# Fitting a minibinder to the polar surface of PhnB

How do you grip a surface that is comfortable in water? This site on the bacterial putative glyoxalase superfamily protein PhnB spreads across helices and loops, with a modest nonpolar patch among many polar and acidic side chains. A binder has to compensate for every bond to water that it displaces.

The target sequence: MEKPVEQNMTFRFELFVDDLPASIDFYHRVLQFTVGEQHSDKFTPITNGNVRIGLNLRSALRVDHPIQAVEGERLGRGIEMVLEVDDVAAMYEHVLSENWPLAAELQQRPWGLTDFRVVDPSGYYLRITSRV

The starting design, an 81-residue helical minibinder: SDEEFEAVIDRKEAELRALAEEAKRIKNDPAAGRKNRAKLGAVTIAVHRLYLKLWRKGTPKSKRLARRLWRLLKKYFGYGS

Computed backbone of the complex, before any changes:
Amino acid sequence: MEKPVEQNMTFRFELFVDDLPASIDFYHRVLQFTVGEQHSDKFTPITNGNVRIGLNLRSALRVDHPIQAVEGERLGRGIEMVLEVDDVAAMYEHVLSENWPLAAELQQRPWGLTDFRVVDPSGYYLRITSRV
Amino acid sequence: SDEEFEAVIDRKEAELRALAEEAKRIKNDPAAGRKNRAKLGAVTIAVHRLYLKLWRKGTPKSKRLARRLWRLLKKYFGYGS
């Protein structure tokens, strides 16, 4: 009996943001992502390790685009982005040193993981956590 | 005007340079360090917004000025490393 071929999927995000410079500043300065080399008014790739995110200007979307939000609608509803980092305490101190507001302070969980929470400039909710 | 844009860019470059030099002097003052980094972020956002404005304008001269702004972002904020 022949075994099915495994797909070995990888994952990356495309985020749609209201203010591209503000979003790039947050992910680069506050979360220590690398900003990709390109001249674009609508898109910037950012990376940290295996995490790859494309920052996309939301206002460039067609009005009928499935991702498009109506005026006043909060972005990122129904999603929590979980970033697993090597040293969550060090990342926490860095975020504080950059004066970015916390959504939740650093907390050790009963199951042994430690996390804190922030919201990006567009409203995307992030949980920054230890791995184990 | 083009002269006005160049003057703005010159001022932003001087501001970035000053913030970078200040960061070296204030190693032992965490509160001053936090204020300095917040100012750097604010100036960098302003530089980036001007970059987009000039890039969208699309003339050969406005694109040369936008490339100058991109080099500032690379030098003082680490873009493209």

All the structures and binding outcomes here are computational estimates, and none has been measured. Each step mutates the best design so far, called the reference, and is compared with it. Mutations are always in the binder, and target residues are identified as such.

## Gly41→Asn/Lys74→Asn

Gly41, in the binder's second helix, grazes target Asp25 and Arg29, while Lys74, in the third, forms a salt bridge with target Glu37. Is it true that two asparagines here loosen predicted binding?

It is, and the variant has no reliable placement on the target. Asparagine cannot replace lysine's charge and may crowd the space beside position 41, so either mutation could be responsible.

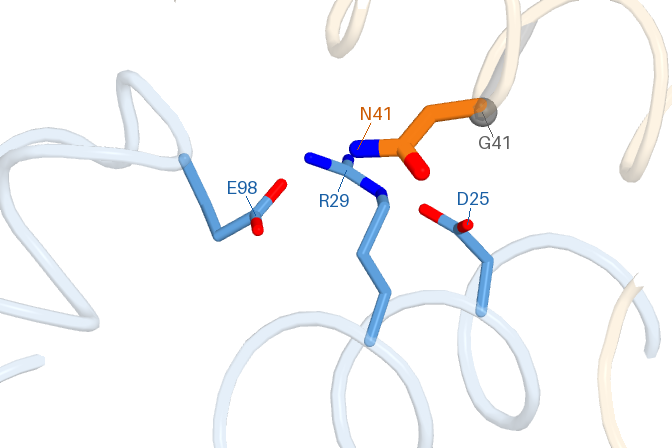
Gly41→Asn overlaid on the earlier pose near target Asp25, Arg29 and Glu98, with the old residue gray, the new one orange and the target's residues blue. In every panel, a dashed line is a polar contact in that particular model; the discussion ignores those that don't recur across predictions.

## Arg34→Thr/Arg67→Thr

Arg34 in helix 2 rests against target Ser97, and Arg67 in helix 3 has no steady partner on the target. Do threonines make a better predicted binder?

No, a worse one, with an uncertain pose. Threonine is short and, being branched close to the backbone, a poor helix former. Losing positive charge may also matter near an acidic site.

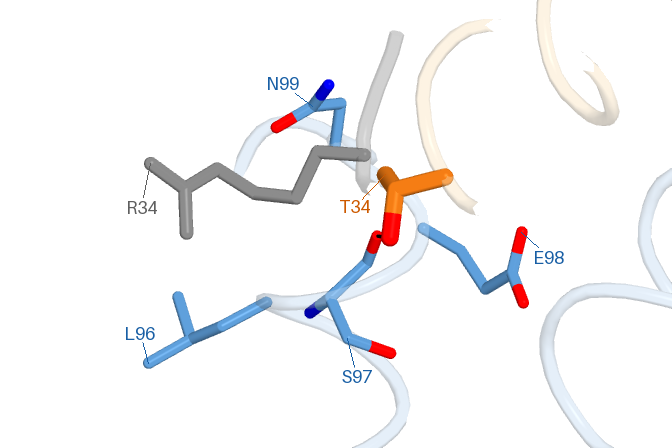
Arg34→Thr beside target Leu96, Ser97, Glu98 and Asn99.

## Phe77→Arg/Tyr79→Met

The backbone of Phe77, in helix 3, hydrogen-bonds to target His28. Tyr79, in the tail that follows, lies against target Ile24, His28 and Val35. Would you agree that arginine and methionine should bind better?

The prediction disagrees: binding is worse, and no clear arrangement emerges. Flexible methionine may cover the patch less well than a flat ring, though the new arginine could share the blame.

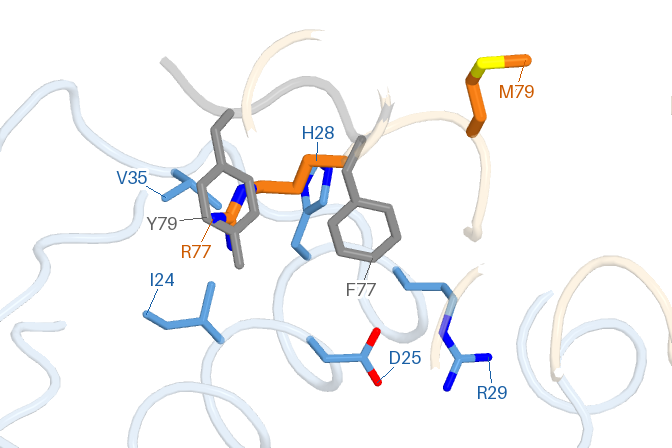
Phe77→Arg/Tyr79→Met overlaid on the earlier pose, with target Ile24, Asp25, His28, Arg29 and Val35.

## Lys35→Thr/Tyr79→Phe

Lys35 in helix 2 makes no lasting target contact. Phenylalanine keeps the ring that Tyr79 sets against target Ile24, His28 and Val35. Is modelled binding tighter or looser?

Looser, without a dependable pose. Tyrosine's hydroxyl may be useful, or threonine may unsettle the helix. The contacts do not decide between them.

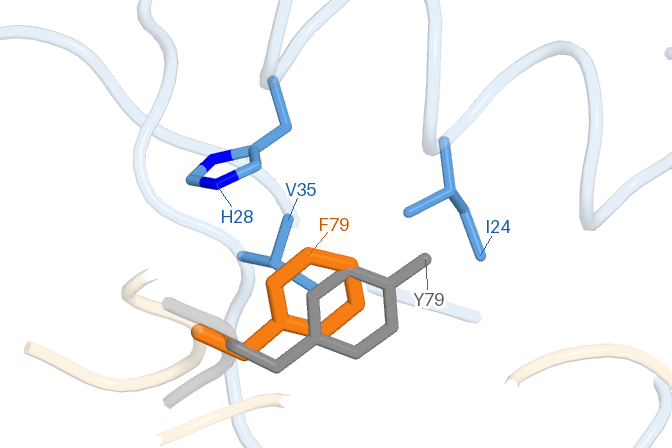
Tyr79→Phe among target Ile24, His28 and Val35.

## Arg34→Asn/Arg37→Lys

Both of these helix 2 arginines touch target Ser97. Arg37 also hydrogen-bonds to that serine's backbone and pairs with target Glu98. Do asparagine and lysine leave predicted binding better or worse?

Worse, and the complex is poorly defined. Lysine keeps its charge, whereas asparagine gives up both charge and reach, making position 34 the likelier culprit.

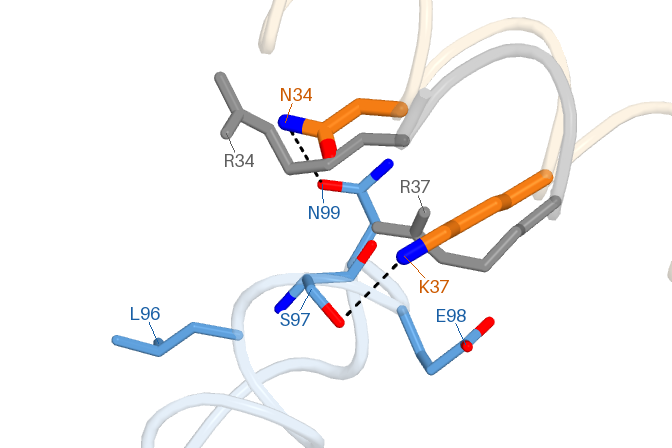
Arg34→Asn/Arg37→Lys facing target Leu96, Ser97, Glu98 and Asn99.

## Arg49→His/Tyr79→Ile

Arg49 in helix 2 forms a salt bridge with target Asp19 and leans on target Pro21, while Tyr79 covers the patch around target Ile24. True or false: histidine and isoleucine reduce the computed affinity?

True, and no convincing pose remains. Mostly neutral histidine is probably a poor partner for the aspartate, and isoleucine lacks tyrosine's broad face.

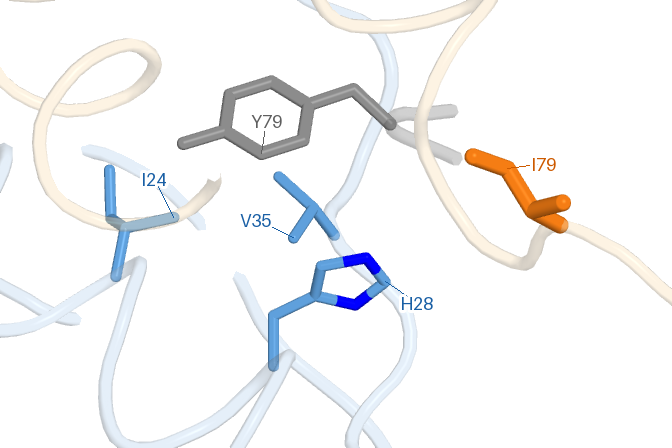
Tyr79→Ile overlaid on the earlier pose, with target Ile24, His28 and Val35.

## Leu52→Phe/Tyr79→Leu

Leu52 in helix 2 sits against target Pro21 and Asp41. This step adds a ring there and removes the one touching target Ile24, His28 and Val35. Does the trade improve predicted binding?

No, it worsens it, leaving the new contacts uncertain. Both replacements are hydrophobic, which suggests that shape matters at one or both positions.

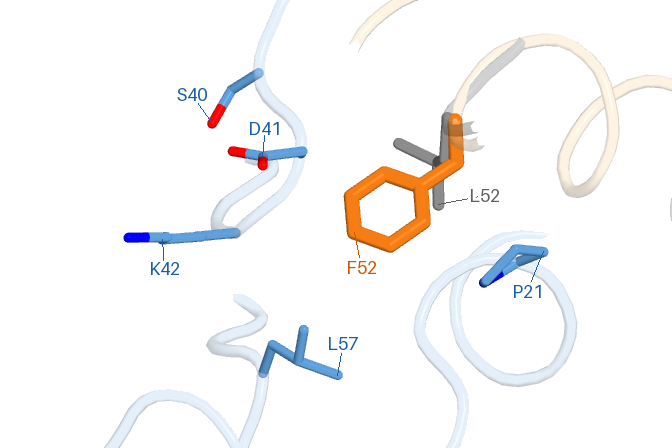
Leu52→Phe overlaid on the earlier pose, with target Pro21, Ser40, Asp41, Lys42 and Leu57.

## Arg37→Lys/His48→Ile

Arg37 engages target Ser97 and Glu98, and His48, further along helix 2, meets target Pro21 and Ile24. Is it fair to expect a better binder with lysine and isoleucine?

No, predicted binding is about equal, so the starting design remains the reference. Lys37 keeps the salt bridge to target Glu98, Ile48 touches target Pro21, Ile24 and Asp25, and Leu52 reaches target Leu20. Contacts with target Ser97 disappear, as does Tyr51's packing against target His39, so gains and losses may cancel.

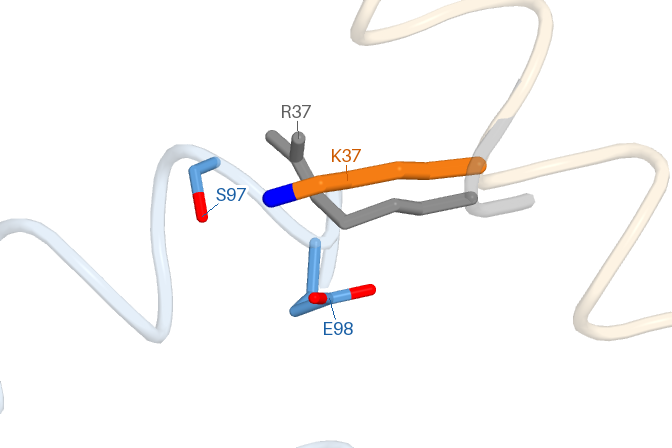
Arg37→Lys next to target Ser97 and Glu98.

## Lys74→Asn/Gly80→His

Lys74 pairs with target Glu37, and Gly80 in the tail makes a backbone-to-backbone hydrogen bond with target Val35. With asparagine and histidine, is the expected grip tighter or looser?

Looser, with no trustworthy pose. The salt bridge again loses its positive half, and histidine may hinder a tail conformation that glycine adopts easily.

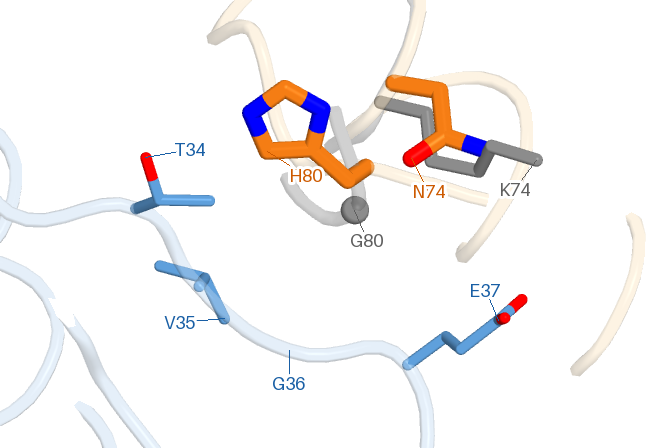
Lys74→Asn/Gly80→His along target Thr34, Val35, Gly36 and Glu37.

## Leu52→Asn/Trp55→His

Leu52 contacts target Pro21 and Asp41, and Trp55, a helical turn away, lies against target His39. Do smaller, more polar side chains make modelled binding better or worse?

Worse, and the binder cannot be placed with confidence. Both mutations shrink the nonpolar face of helix 2, probably reducing the benefit of burying it.

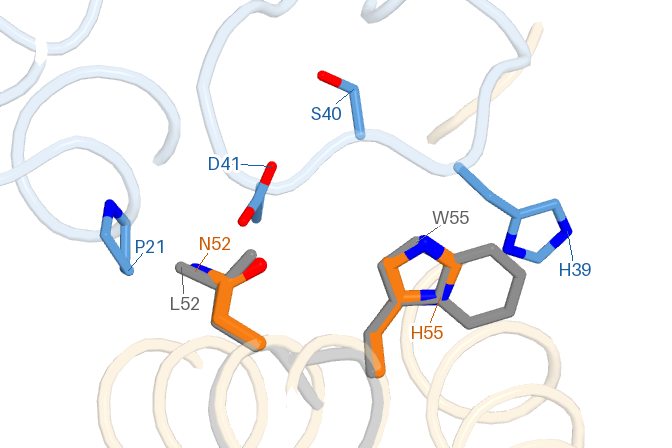
Leu52→Asn/Trp55→His overlaid on the earlier pose, with target Pro21, His39, Ser40 and Asp41.

## Arg37→His/Ala38→Leu

Arg37 holds the salt bridge to target Glu98, and its neighbor Ala38 just brushes target Asn99. Is it true that histidine and leucine weaken predicted binding?

Yes, and the pose becomes unreliable. Lysine was tolerated at position 37 in one pairing, so losing the charge is a plausible cause. Leucine may also be too bulky for its spot.

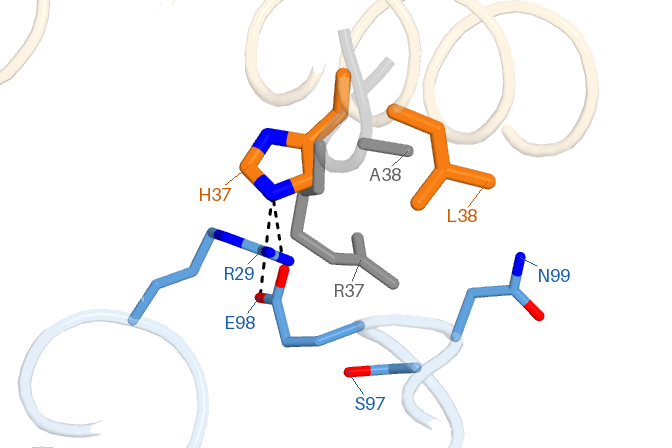
Arg37→His/Ala38→Leu near target Arg29, Ser97, Glu98 and Asn99.

## Phe77→Thr/Ser81→Thr

Phe77 bonds to target His28 through its backbone, and Ser81, the binder's last residue, skims target Thr34 and Val35. Do two threonines give a better computed binder?

No, a worse one, with no settled pose. Threonine can offer the same backbone bond, so the contacts give no clear explanation.

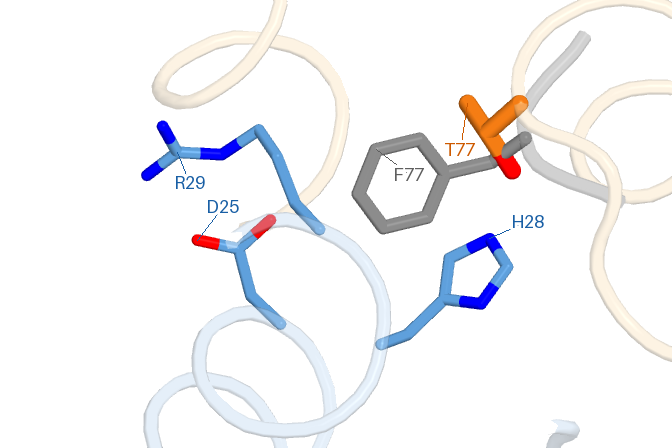
Phe77→Thr beside target Asp25, His28 and Arg29.

## Gly33→Arg/Tyr51→Arg

Gly33, early in helix 2, has no steady target contact. Tyr51, in the same helix, rests on target His39 and hydrogen-bonds to it. Would you agree that two arginines should bind better?

The prediction agrees by a large margin, and this variant becomes the reference. Arg33 lightly touches target Ser97 and Glu98, while Arg37 lets go of that serine. Arg51 and His48 both hydrogen-bond to target Gln38, and Trp55 gains contact with target Gln38 and Ser40. Added positive charge, new hydrogen bonds and a helix steadied by replacing glycine could all contribute.

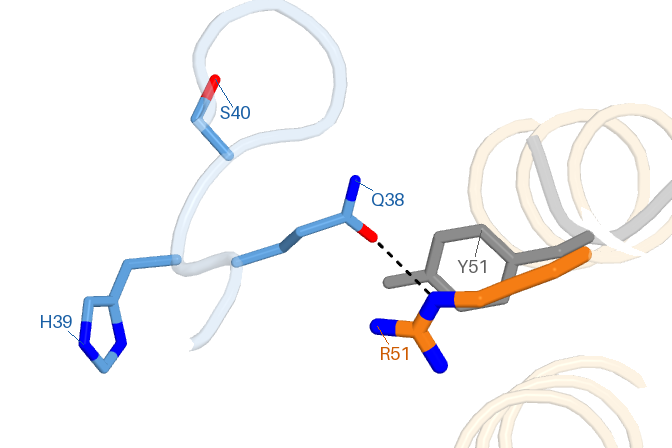
Tyr51→Arg with target Gln38, His39 and Ser40.

## Arg33→Ser/Leu52→Asp

Arg33 lies at the edge of target Ser97 and Glu98, and Leu52 covers target Pro21 and Asp41. Do serine and aspartate make the predicted complex tighter or looser?

Far looser, with no credible pose. Aspartate would put a negative charge beside target Asp41, where repulsion seems likely, and serine gives up whatever Arg33 contributes.

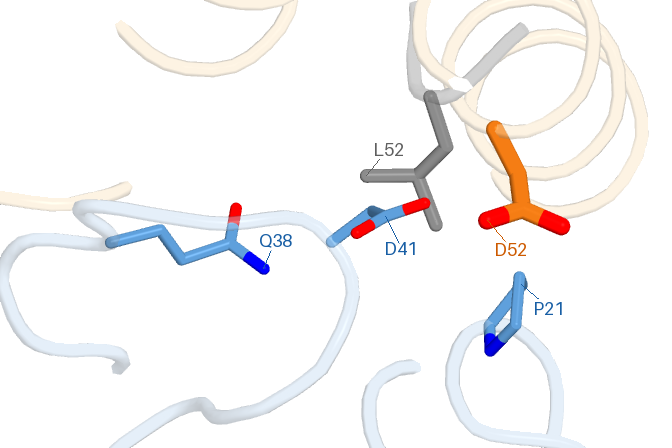
Leu52→Asp facing target Pro21, Gln38 and Asp41.

## Arg51→Tyr/Phe77→Asn

Arg51 hydrogen-bonds to target Gln38, and the Phe77 backbone to target His28. With tyrosine restored and asparagine at position 77, is modelled binding better or worse?

Neither: it looks about equal, and the reference stays. Tyr51 bonds to target His39 again and Asn77 keeps the backbone bond. His48 loses its bond to target Gln38, and Trp55 leaves target Gln38 and Ser40. This hints that Arg33 supplies much of the earlier gain, although the mutation at 77 prevents a clean test.

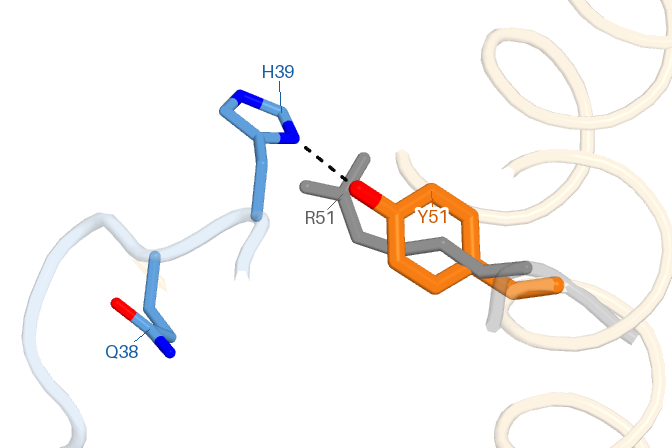
Arg51→Tyr beside target Gln38 and His39.

## Leu40→Lys/Gly41→Arg

Leu40 in helix 2 has no regular target partner, and Gly41 only just reaches target Asp25 and Arg29. True or false: lysine and arginine here lower the expected affinity?

True, by a lot, and the pose is no longer secure. Both replacements of Gly41 accompany losses, suggesting limited room. Arginine may also repel target Arg29, and losing Leu40 could disturb the binder's own packing.

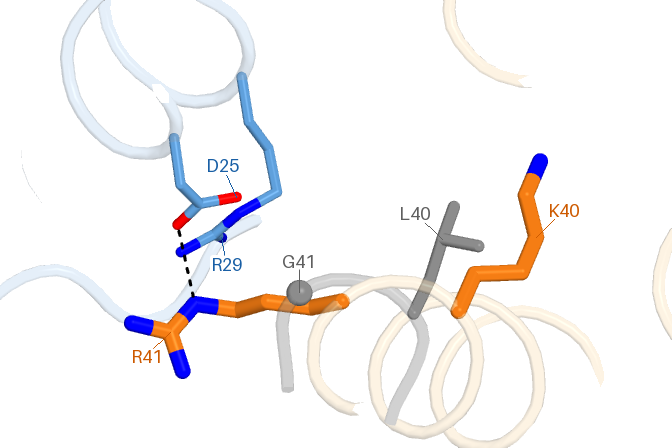
Leu40→Lys/Gly41→Arg opposite target Asp25 and Arg29.

## Phe77→Asn/Ser81→Asn

Phe77 still bonds to target His28, and in this reference Ser81 shares a backbone hydrogen bond with target Val35. Do two asparagines improve predicted binding?

No, they make it worse. Asn77 keeps its backbone bond, but Asn81 leaves target Val35 and merely grazes target Glu37. Trp70 gains contact with target Gly36, while His48, Arg51 and Trp55 lose interactions with target Gln38. Since Asn77 was tolerated earlier, suspicion falls on position 81.

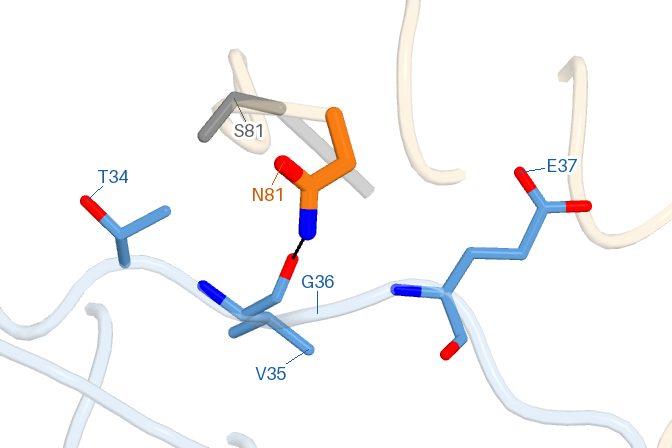
Ser81→Asn along target Thr34, Val35, Gly36 and Glu37.

## Arg49→Lys/Phe77→Val

Arg49 pairs with target Asp19 and lies over target Pro21, while Phe77 has its backbone bond to target His28. Is it fair to expect better binding from lysine and valine?

It is: predicted binding improves, and both mutations are carried forward. Lys49 keeps both of arginine's contacts, and Val77 only skims target His28. The Arg34 backbone gains a hydrogen bond to target Asn99, while Trp55 leaves target Gln38, His39 and Ser40. The smaller side chains may let the binder settle differently, but the contacts do not clearly explain the gain.

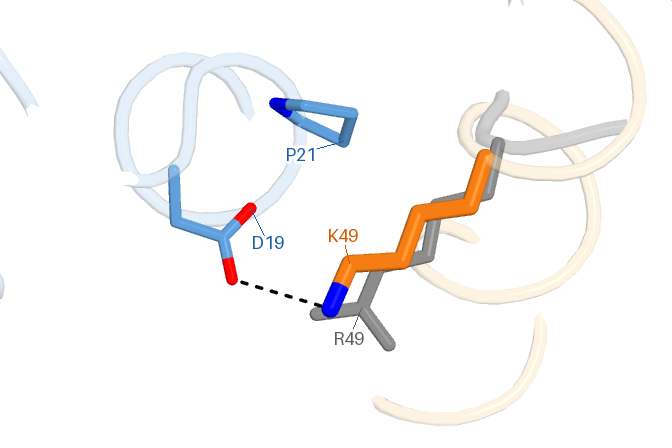
Arg49→Lys with target Asp19 and Pro21.

## Arg56→Tyr/Val77→Thr

Arg56 in helix 2 holds target Asp41 through packing, a salt bridge and a hydrogen bond to its backbone. Val77 has only slight contact with target His28. Do tyrosine and threonine tighten or loosen computed binding?

They loosen it greatly, leaving no reliable pose. Tyrosine cannot make the salt bridge, which is a likely cause. Threonine at 77 also appears in an earlier losing pair, however, and may contribute.

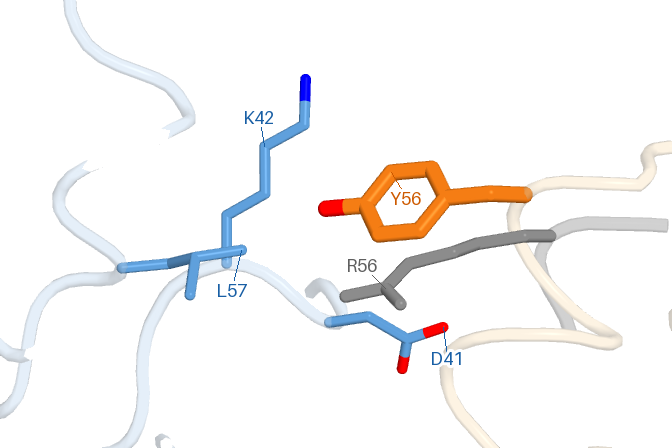
Arg56→Tyr near target Asp41, Lys42 and Leu57.

## Gly33→Arg/Arg49→Lys/Tyr51→Arg/Phe77→Val

The best design overall carries these four mutations. It has a confidently modelled interface and is predicted to bind far better than the starting design.

Its sequence: SDEEFEAVIDRKEAELRALAEEAKRIKNDPAARRKNRAKLGAVTIAVHKLRLKLWRKGTPKSKRLARRLWRLLKKYVGYGS

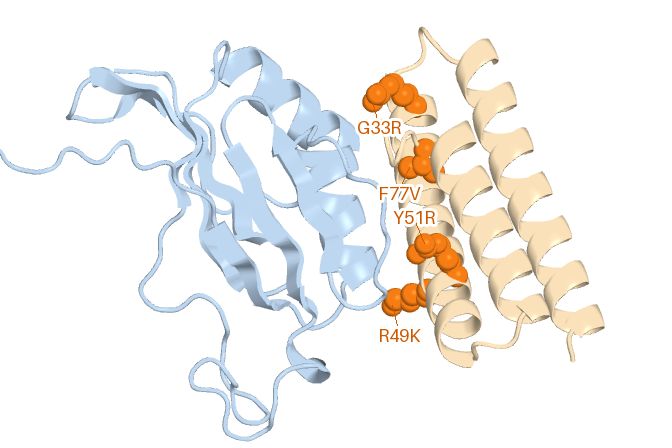
The whole final complex, with the target pale blue, the binder pale orange and the side chains that differ from the start as orange spheres.

## What PhnB wants from a binder

The predictions favor long, positively charged side chains placed opposite the target's acids. Arg33 and Arg37 pair with target Glu98, Lys49 with target Asp19, Arg56 with target Asp41, and Lys74 with target Glu37. Arg34 adds contact with target Ser97 and Asn99. Either lysine or arginine can make the modelled bridge at positions 37 and 49.

Between the charges, the favored designs cover the nonpolar surface. Ile45, His48 and Leu52 gather around target Pro21, Trp55 rests on target Asp41, and Trp70 meets target Glu37 and Gln38. In the tail, Tyr79 lies across target Ile24, His28 and Val35, while Gly80 bonds to that valine's backbone. There appears to be some freedom at position 48 (histidine or isoleucine), 51 (arginine or tyrosine) and 77 (phenylalanine, asparagine or valine).

The predictions disfavor removing the charged partners, placing a polar or acidic residue at 52, enlarging Gly41, and altering the tail from Tyr79 to Ser81. Because every step changes two residues, each of these preferences is an inference. Taken together, they favor positive charge where it has both an acidic partner and room to fit, arranged around a closely matched nonpolar center.